# Mutating an antibody Fv against the C-terminal domain of a bacterial FecR protein

Target, a FecR C-terminal domain-containing protein: MEYISWKDGYMQLNKATLTDVLKKIGRYYNIEFNYDAALNLQDQTCSGKLFLSDNLNDVLESFSKMTFLEYITMNDGVIYIDRPGKL

Starting Fv, each chain numbered sequentially: VH: EVQLVESGGGVVQPGGSLRLSCAASGFTISSYAMHWVRQAPGKGLEWVSVIRGGRGYTYYADSVKGRFSISRDDSKNSLYLQMNSLRTEDTALYYCAKGMPDFRYNPTEQINAMDVWGQGTTVTVSS VL: QSVLTQPPSASGTPGQRVTISCSGSSSRFGRLLVNWYQQLPGTAPKLLIYSNNKRPSGVPDRFSGSKSGTSASLAISGLQSEDEADYYCAAEISNRRLVFGGGTKLTVL

Co-folded model of the target and the binder:
Amino acid sequence: MEYISWKDGYMQLNKATLTDVLKKIGRYYNIEFNYDAALNLQDQTCSGKLFLSDNLNDVLESFSKMTFLEYITMNDGVIYIDRPGKL
Amino acid sequence: EVQLVESGGGVVQPGGSLRLSCAASGFTISSYAMHWVRQAPGKGLEWVSVIRGGRGYTYYADSVKGRFSISRDDSKNSLYLQMNSLRTEDTALYYCAKGMPDFRYNPTEQINAMDVWGQGTTVTVSS
Amino acid sequence: QSVLTQPPSASGTPGQRVTISCSGSSSRFGRLLVNWYQQLPGTAPKLLIYSNNKRPSGVPDRFSGSKSGTSASLAISGLQSEDEADYYCAAEISNRRLVFGGGTKLTVL
């Protein structure tokens, strides 16, 4: 079962697709993600707790560790996601 | 005044260890990304390692991964670099540097732009 | 590893405009944030430009940065003898890796 709880400041993830996770992070922080469709993130899942704090960098680092993806903030503030070593 | 002062450099043989220190003043070290950058004699700058602000995630250049360990002591407002299994190519002037403000409220700011640098501490690895 | 390529040297005379290029091998480089550092002889590096084109407090506006395609540029207008230094570009190419260019030695003739 997939759900989010703001009462405790985290998302509880149970085989949540990475695209859904990124959408929820993006809505919560009002930020945009970009990534190549060839990554097939819609076919990948993760489980666990993702702590949502007022420190966006902690959230992104936790996501990166959980998924083994890398990220970089681009010039316009969009956050680009890719596989390790591809950025 | 924001200031960084490195210490702990010296001369060691290959395979030896050193621990570098960087004392920070004028700011709270745990609020910023903190870096080690080195410069071999007559060479350019080489990024070595970072410890992020907040939860303190750490990252390393491939050349030092597995041999060097970055850490900080928030109570002493100090940054450290533990260097093990030293090689002659690790010979360099080692700088401590402070990253610019965290992305907490401005995702377009780079936390890895290094706006304050120390004067460096010299590490010489020779047989 | 992506390498940031800079010319090893550049030169100009006082009052001229000089540019120093920094190019990345990845097509993504055009969307990355590039920083520039000045290193005067015998001193620590100093942040000159961050986020492609922003100047920290205390850096004169005759220093400017720009990005186009896979190349970034540092421009120095009104060249002065004290601008003789090494210049490095740098980029965070992912949350796990930061790289410097090889550096450009600027000589003021």
């Amino acid at each position: 079962m997939e759900y989010i709880s703001w009462k405790d400041g985290y998302m509880q993830l149970n085989k949540a697709t990475l695209t859904d996770v990124l959408k929820k992070i993006g809505r919560y922080y009002n930020i945009e993600f970009n990534y190549d469709a060839a990554l097939n993130l819609q076919d990948q899942t993760c489980s666990g707790k993702l702590f949502l704090s007022d420190n966006l960098n902690d959230v992104l680092e936790s996501f990166s560790k959980m998924t083994f993806l890398e990220y970089i903030t681009m010039n316009d503030g969009v956050i680009y996601i890719d596989r390790p070593g591809k950025l | 005044e924001v200031q960084l002062v490195e210490s702990g450099g010296g001369v060691v043989q290959p395979g030896g260890s050193l621990r570098l220190s960087c004392a920070a003043s004028g700011f709270t070290i745990s609020s910023y990304a903190m870096h080690w950058v080195r410069q071999a004699p007559g060479k350019g700058l080489e990024w070595v390692s970072v410890i992020r602000g907040g939860r303190g995630y750490t990252y390393y250049a491939d050349s030092v991964k597995g041999r060097f360990s970055i850490s900080r002591d928030d109570s002493k407002n100090s940054l450290y670099l533990q260097m093990n299994s030293l090689r002659t190519e690790d010979t360099a002037l080692y700088y401590c540097a402070k990253g610019m403000p965290d992305f907490r409220y401005n995702p377009t700011e780079q936390i890895n732009a290094m706006d304050v640098w120390g004067q460096g501490t010299t590490v010489t690895v020779s047989s | 590893q992506s390498v940031l390529t800079q010319p090893p040297s550049a030169s100009g005379t006082p009052g001229q405009r000089v540019t120093i290029s920094c190019s990345g091998s990845s097509s993504r480089f055009g969307r990355l944030l590039v920083n520039w550092y000045q290193q005067l002889p015998g001193t620590a590096p100093k942040l000159l430009i961050y986020s492609n084109n922003k100047r920290p407090s205390g850096v004169p506006d005759r220093f400017s940065g720009s990005k186009s395609g896979t190349s970034a540029s540092l421009a120095i207008s009104g060249l002065q003898s004290e601008d003789e230094a090494d210049y490095y570009c740098a980029a965070e190419i992912s949350n796990r890796r930061l790289v410097f260019g090889g550096g450009t030695k600027l000589t003021v003739l």

Every structure and binding outcome here comes from computation rather than experiment.

## Round 1: heavy P107R and light L33F

Heavy Pro107 rests against target Ile31, and light Leu33 against target Asn75. Mutating both is predicted to decrease affinity. No reliable pose emerges, so any crowding by the larger side chains is conjecture. The starting design remains the parent.

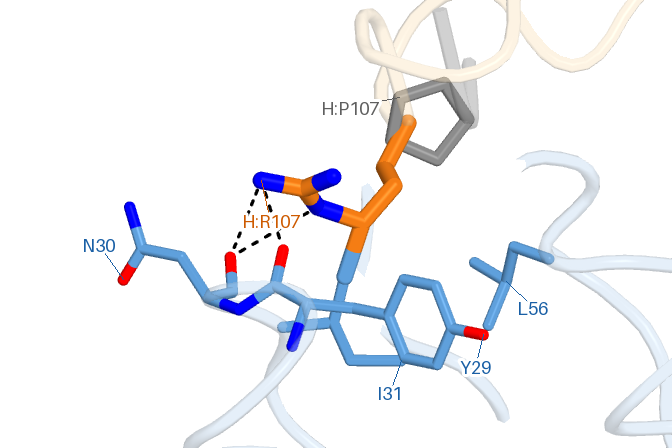
Heavy P107R near target Tyr29, Ile31 and Leu56, with the old side chain gray, the new one orange and target residues blue. Here and below, any dashes link polar atoms that lie close in one sampled model; some don't hold up in repeat predictions, and the text doesn't count them.

## Round 2: heavy Y57R and light N95I

Heavy Tyr57 lies against target Glu61 and Lys65 and hydrogen-bonds to Ser62. Light Asn95 hydrogen-bonds to target Glu61, Ser64 and the Tyr71 backbone. Predicted binding strength for the variant is far lower than the parent's. Its pose is uncertain, but isoleucine cannot form side-chain hydrogen bonds, which may contribute.

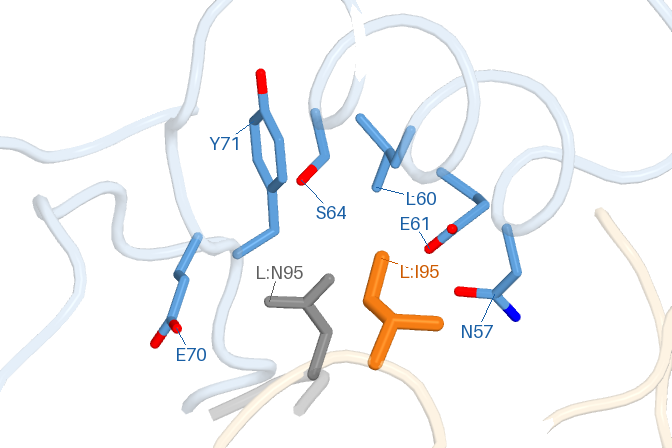
Light N95I near target Glu61, Ser64 and Tyr71.

## Round 3: light E92S and N95I

Light Glu92 contacts target Ile72, while light Asn95 holds the polar network just described. For this pair, modelled binding is far lower, again without a dependable pose. N95I is common to both large losses and is the likelier cause, although it is never tested alone.

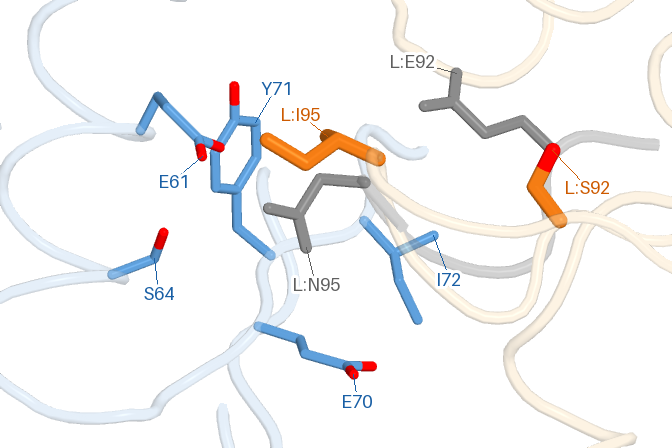
Light E92S and N95I near target Glu61, Ser64, Tyr71 and Ile72.

## Round 4: light R31Y and L33M

Light Arg31 lies on target Met74 and makes a backbone hydrogen bond with Asn75, which light Leu33 also touches. With both mutations, the complex is expected to form less readily. The binder cannot be placed with confidence, leaving the cause open.

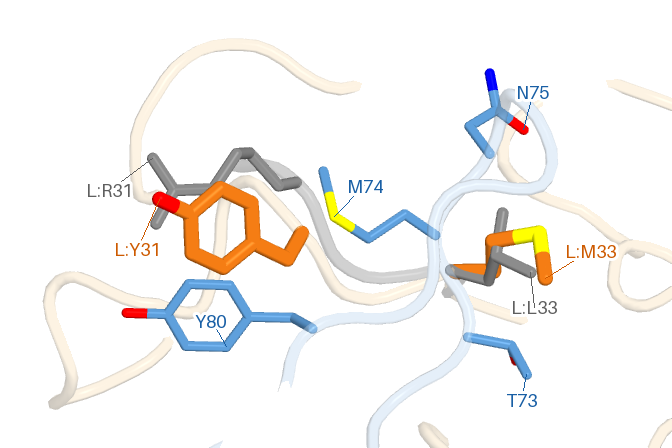
Light R31Y and L33M near target Met74, Asn75 and Tyr80.

## Round 5: heavy R52Y and R55G

Heavy Arg52 forms a salt bridge with target Glu61, and heavy Arg55 contacts target Asp58 and Ser62. These mutations decrease predicted affinity. The pose shifts, with heavy Tyr52 meeting target Asn57 and heavy Gly55 only grazing Asp58. Removing positive charge opposite an acidic helix is a plausible cause.

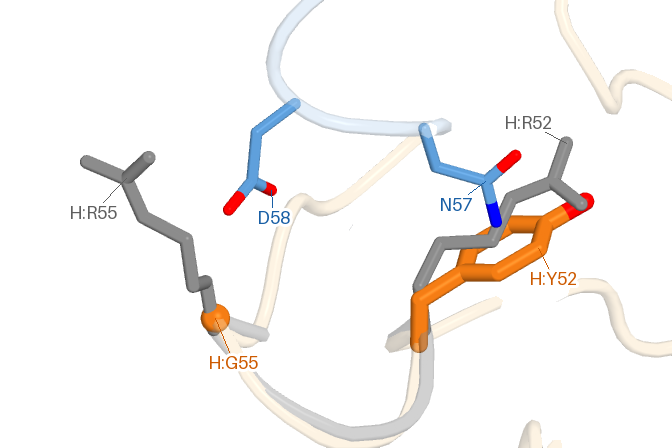
Heavy R52Y and R55G near target Asn57 and Asp58, with the old binder overlaid on the new pose.

## Round 6: heavy N106D and light E92A

Heavy Asn106 has no stable target contact, and light Glu92 sits against target Ile72. Computed binding strength is far higher, and this variant becomes the parent.

Heavy Asp106 still makes no lasting contact, and light Ala92 only brushes Ile72. Light Arg31 gains contact with target Tyr80 and light Leu33 with Thr73 and Met74, while light Arg28 loses its salt bridge to target Asp82. Removing a carboxylate from beside hydrophobic Ile72 may help, a benefit that N95I could have masked in round 3. An indirect effect of heavy Asp106 is also possible.

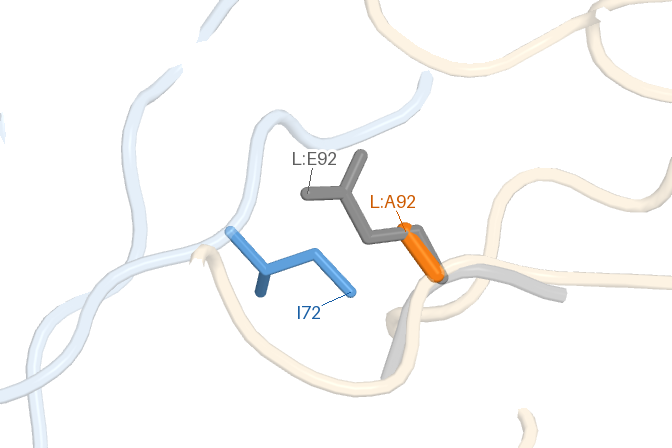
Light E92A beside target Ile72.

## Round 7: heavy G53K and F103S

Heavy Gly53 skims target Asn55, Asn57 and Asp58, and heavy Phe103 skims target Leu56. For this pair, predicted binding is higher, and both mutations join the parent.

Heavy Lys53 forms a salt bridge with Asp58, while heavy Ser103 stays peripheral. Heavy Arg55 moves from Asp58 to a salt bridge with target Asp54, and heavy Asp102 gains a hydrogen bond to Asn55. Better charge matching probably contributes, though the mutations' effects cannot be separated.

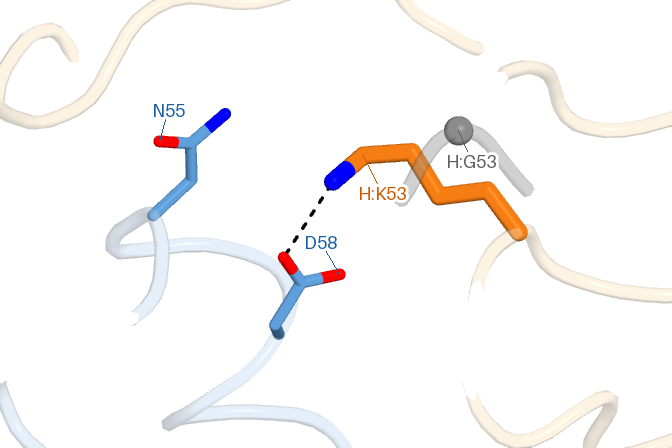
Heavy G53K near target Asn55 and Asp58.

## Round 8: heavy D102N and T108P

Heavy Asp102 hydrogen-bonds to target Asn55 and Asn57, and heavy Thr108 grazes target Thr73. After these mutations, the complex is predicted to form much less readily. Heavy Asn102 keeps only the Asn57 bond. Heavy Pro108 nestles against target Leu56, Leu60 and Thr73, but the salt bridges to Asp54 and Asp58 disappear. The new packing seems to come at the expense of established polar contacts.

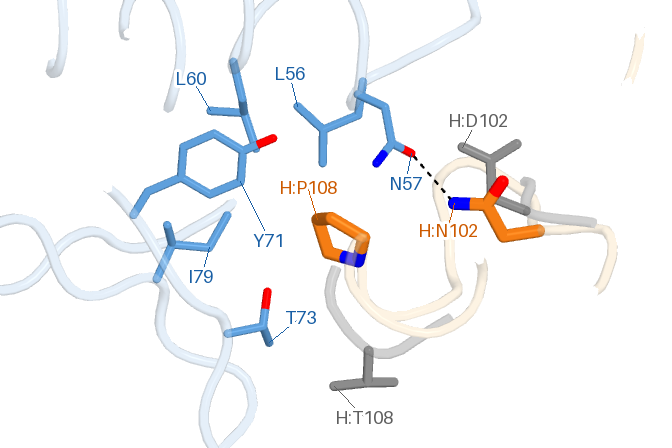
Heavy D102N and T108P near target Leu56, Asn57, Leu60 and Thr73, with the old binder overlaid on the new pose.

## Round 9: heavy T108P and light R96K

Heavy Thr108 lies at the edge of target Thr73, and light Arg96 rests on target Glu70. The mutations sharply decrease modelled affinity. Light Lys96 keeps the Glu70 contact, and heavy Pro108 meets target Leu56 and Thr73. However, heavy Arg104 loses its hydrogen bonds to target Tyr28 and Leu52, and the Asp54 salt bridge breaks. Together with round 8, this suggests that a rigid proline here reshapes CDR-H3 unfavorably.

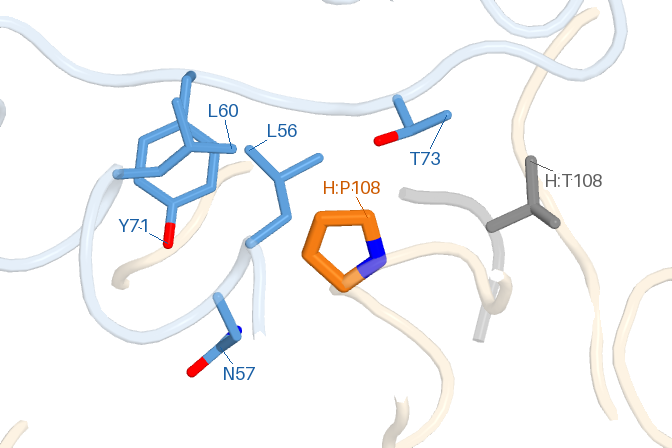
Heavy T108P near target Leu56, Asn57 and Thr73, with the old binder overlaid on the new pose.

## Round 10: light I93V and R96K

Light Ile93 brushes target Ile72 and Leu87, and light Arg96 contacts target Glu70. Predicted binding strength is lower than the parent's. The new residues keep the same contacts, so nothing local explains the decline. Farther away, heavy Asp102 loses its bond to target Asn57, and heavy Pro107 releases target Ile31 and Thr73.

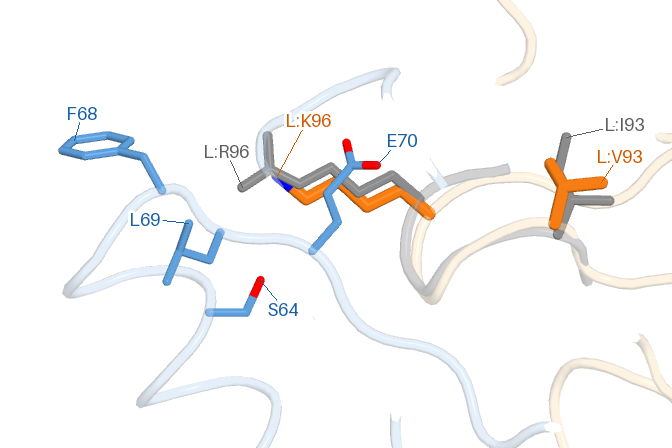
Light I93V and R96K, shown with target Ser64, Phe68, Leu69 and Glu70.

## Round 11: heavy K53G and D102N

Heavy Lys53 pairs with target Asp58, and heavy Asp102 bonds to target Asn55 and Asn57. For this variant, computed binding is lower. Glycine gives up the salt bridge, and asparagine again loses Asn55, perhaps because an amide accepts hydrogen bonds less strongly than a carboxylate. Either loss could account for the result.

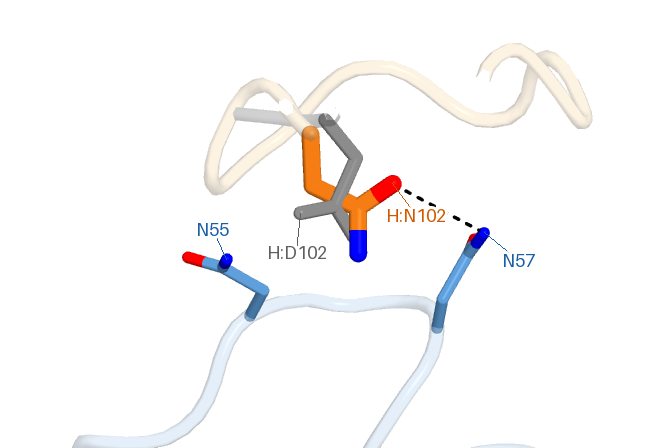
Heavy D102N near target Asn55 and Asn57.

## Round 12: heavy S103N and light R31N

Heavy Ser103 lightly touches target Asn55 and Leu56. Light Arg31 contacts target Met74 and Asn75 and hydrogen-bonds to Tyr80. With these mutations, the complex is expected to form far less readily. Heavy Asn103 makes no lasting contact, and light Asn31 loses Tyr80, probably because it is too short. The salt bridges to target Asp54 and Asp58 also vanish, so the loss may not be local.

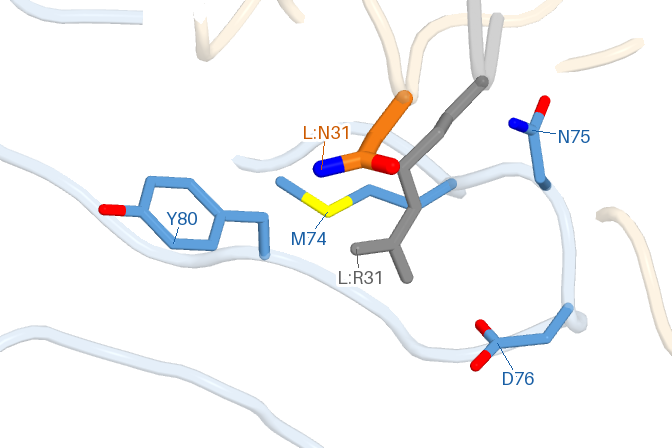
Light R31N near target Met74, Asn75 and Tyr80.

## Round 13: light R31K and L32F

Light Arg31 spans target Met74, Asn75 and Tyr80, and light Leu32 also rests on Met74. The mutations leave predicted affinity about the same, and the parent is retained. Light Lys31 preserves the Tyr80 hydrogen bond, suggesting that a long basic side chain suffices. Light Phe32 adds contact with target Ile72, without an evident net benefit.

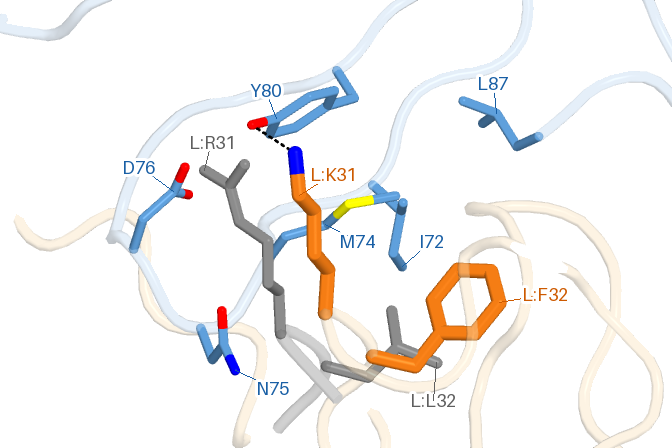
Light R31K and L32F near target Ile72, Met74, Asn75 and Tyr80.

## Round 14: heavy Y59L and light G30N

Heavy Tyr59 lies against target Glu61 and hydrogen-bonds to it, while light Gly30 skirts target Asn75. Modelled binding strength falls far below the parent's. Light Asn30 gains a backbone hydrogen bond to Asn75, but heavy Leu59 scarcely reaches Glu61, and the Asp54 and Asp58 salt bridges are lost. The missing tyrosine hydroxyl may matter, as may the loss of glycine's flexibility.

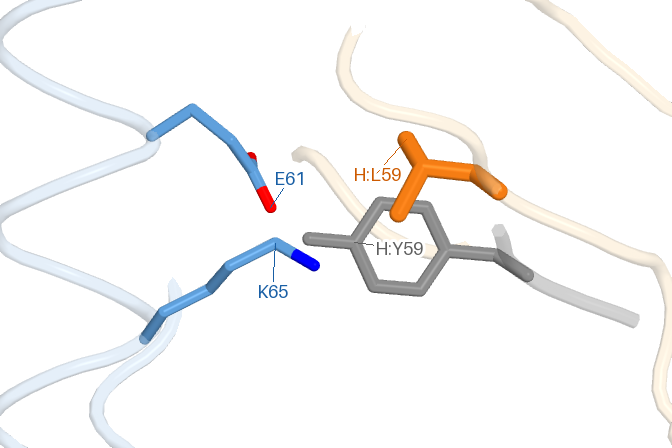
Heavy Y59L near target Glu61 and Lys65.

## Round 15: heavy K53R and light R28S

Heavy Lys53 pairs with target Asp58, and light Arg28 lies on target Met74. For this pair, predicted binding is lower. Heavy Arg53 keeps the salt bridge and adds contact with target Asn55, while light Ser28 only grazes Met74. Heavy Arg55 and Arg104 lose polar contacts with the target. Both lost packing and disturbance by the bulkier arginine are possible causes.

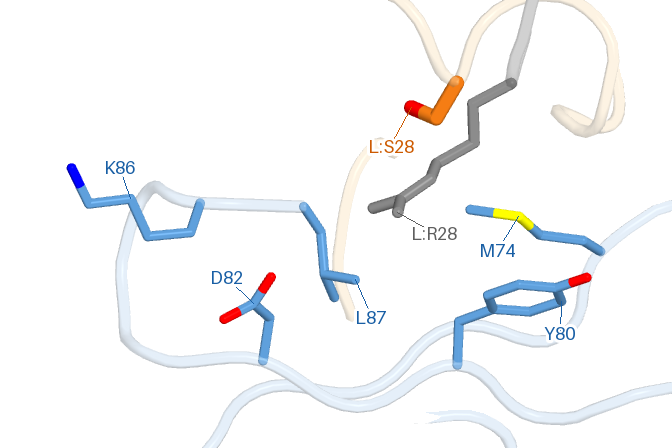
Light R28S near target Met74, Tyr80 and Leu87.

## What the predictions favor

The best design is the round 7 variant, carrying heavy G53K, F103S and N106D and light E92A. It has a confidently modelled interface and is predicted to bind far better than the starting Fv.

Final sequence: VH: EVQLVESGGGVVQPGGSLRLSCAASGFTISSYAMHWVRQAPGKGLEWVSVIRKGRGYTYYADSVKGRFSISRDDSKNSLYLQMNSLRTEDTALYYCAKGMPDSRYDPTEQINAMDVWGQGTTVTVSS VL: QSVLTQPPSASGTPGQRVTISCSGSSSRFGRLLVNWYQQLPGTAPKLLIYSNNKRPSGVPDRFSGSKSGTSASLAISGLQSEDEADYYCAAAISNRRLVFGGGTKLTVL

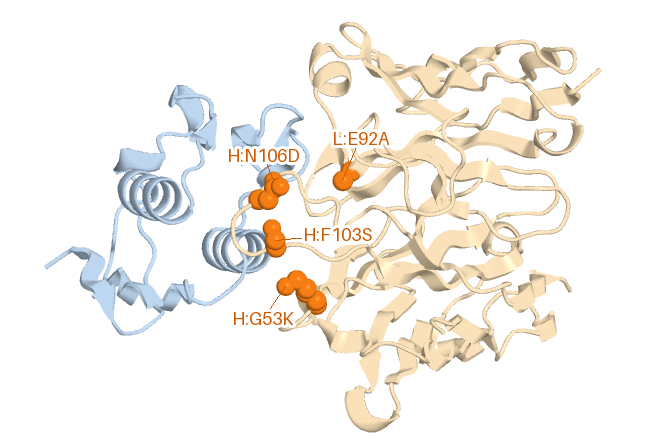
The final complex, with the target pale blue, the binder pale orange and side chains that differ from the start as orange spheres.

Because mutations come in pairs, individual preferences remain inferences. The predictions favor basic residues opposite the target's acidic patch: heavy Arg52 at Glu61, Lys53 at Asp58 and Arg55 at Asp54, supported by heavy Tyr57 and Tyr59 at Glu61. In CDR-H3, they favor Asp102 bonding to target Asn55 and Asn57, Arg104 reaching target Tyr28, and compact Pro107 against target Ile31 and Ile79.

On the light chain, they favor Asn95 for hydrogen bonds to target Glu61, Ser64 and Tyr71, a long basic residue at 31 for target Met74 and Tyr80, and a small, uncharged residue at 92 beside target Ile72.

They disfavor proline at heavy 108, a hydrophobic residue at light 95, less positive charge in CDR-H2, and new packing gained at the cost of existing salt bridges and hydrogen bonds.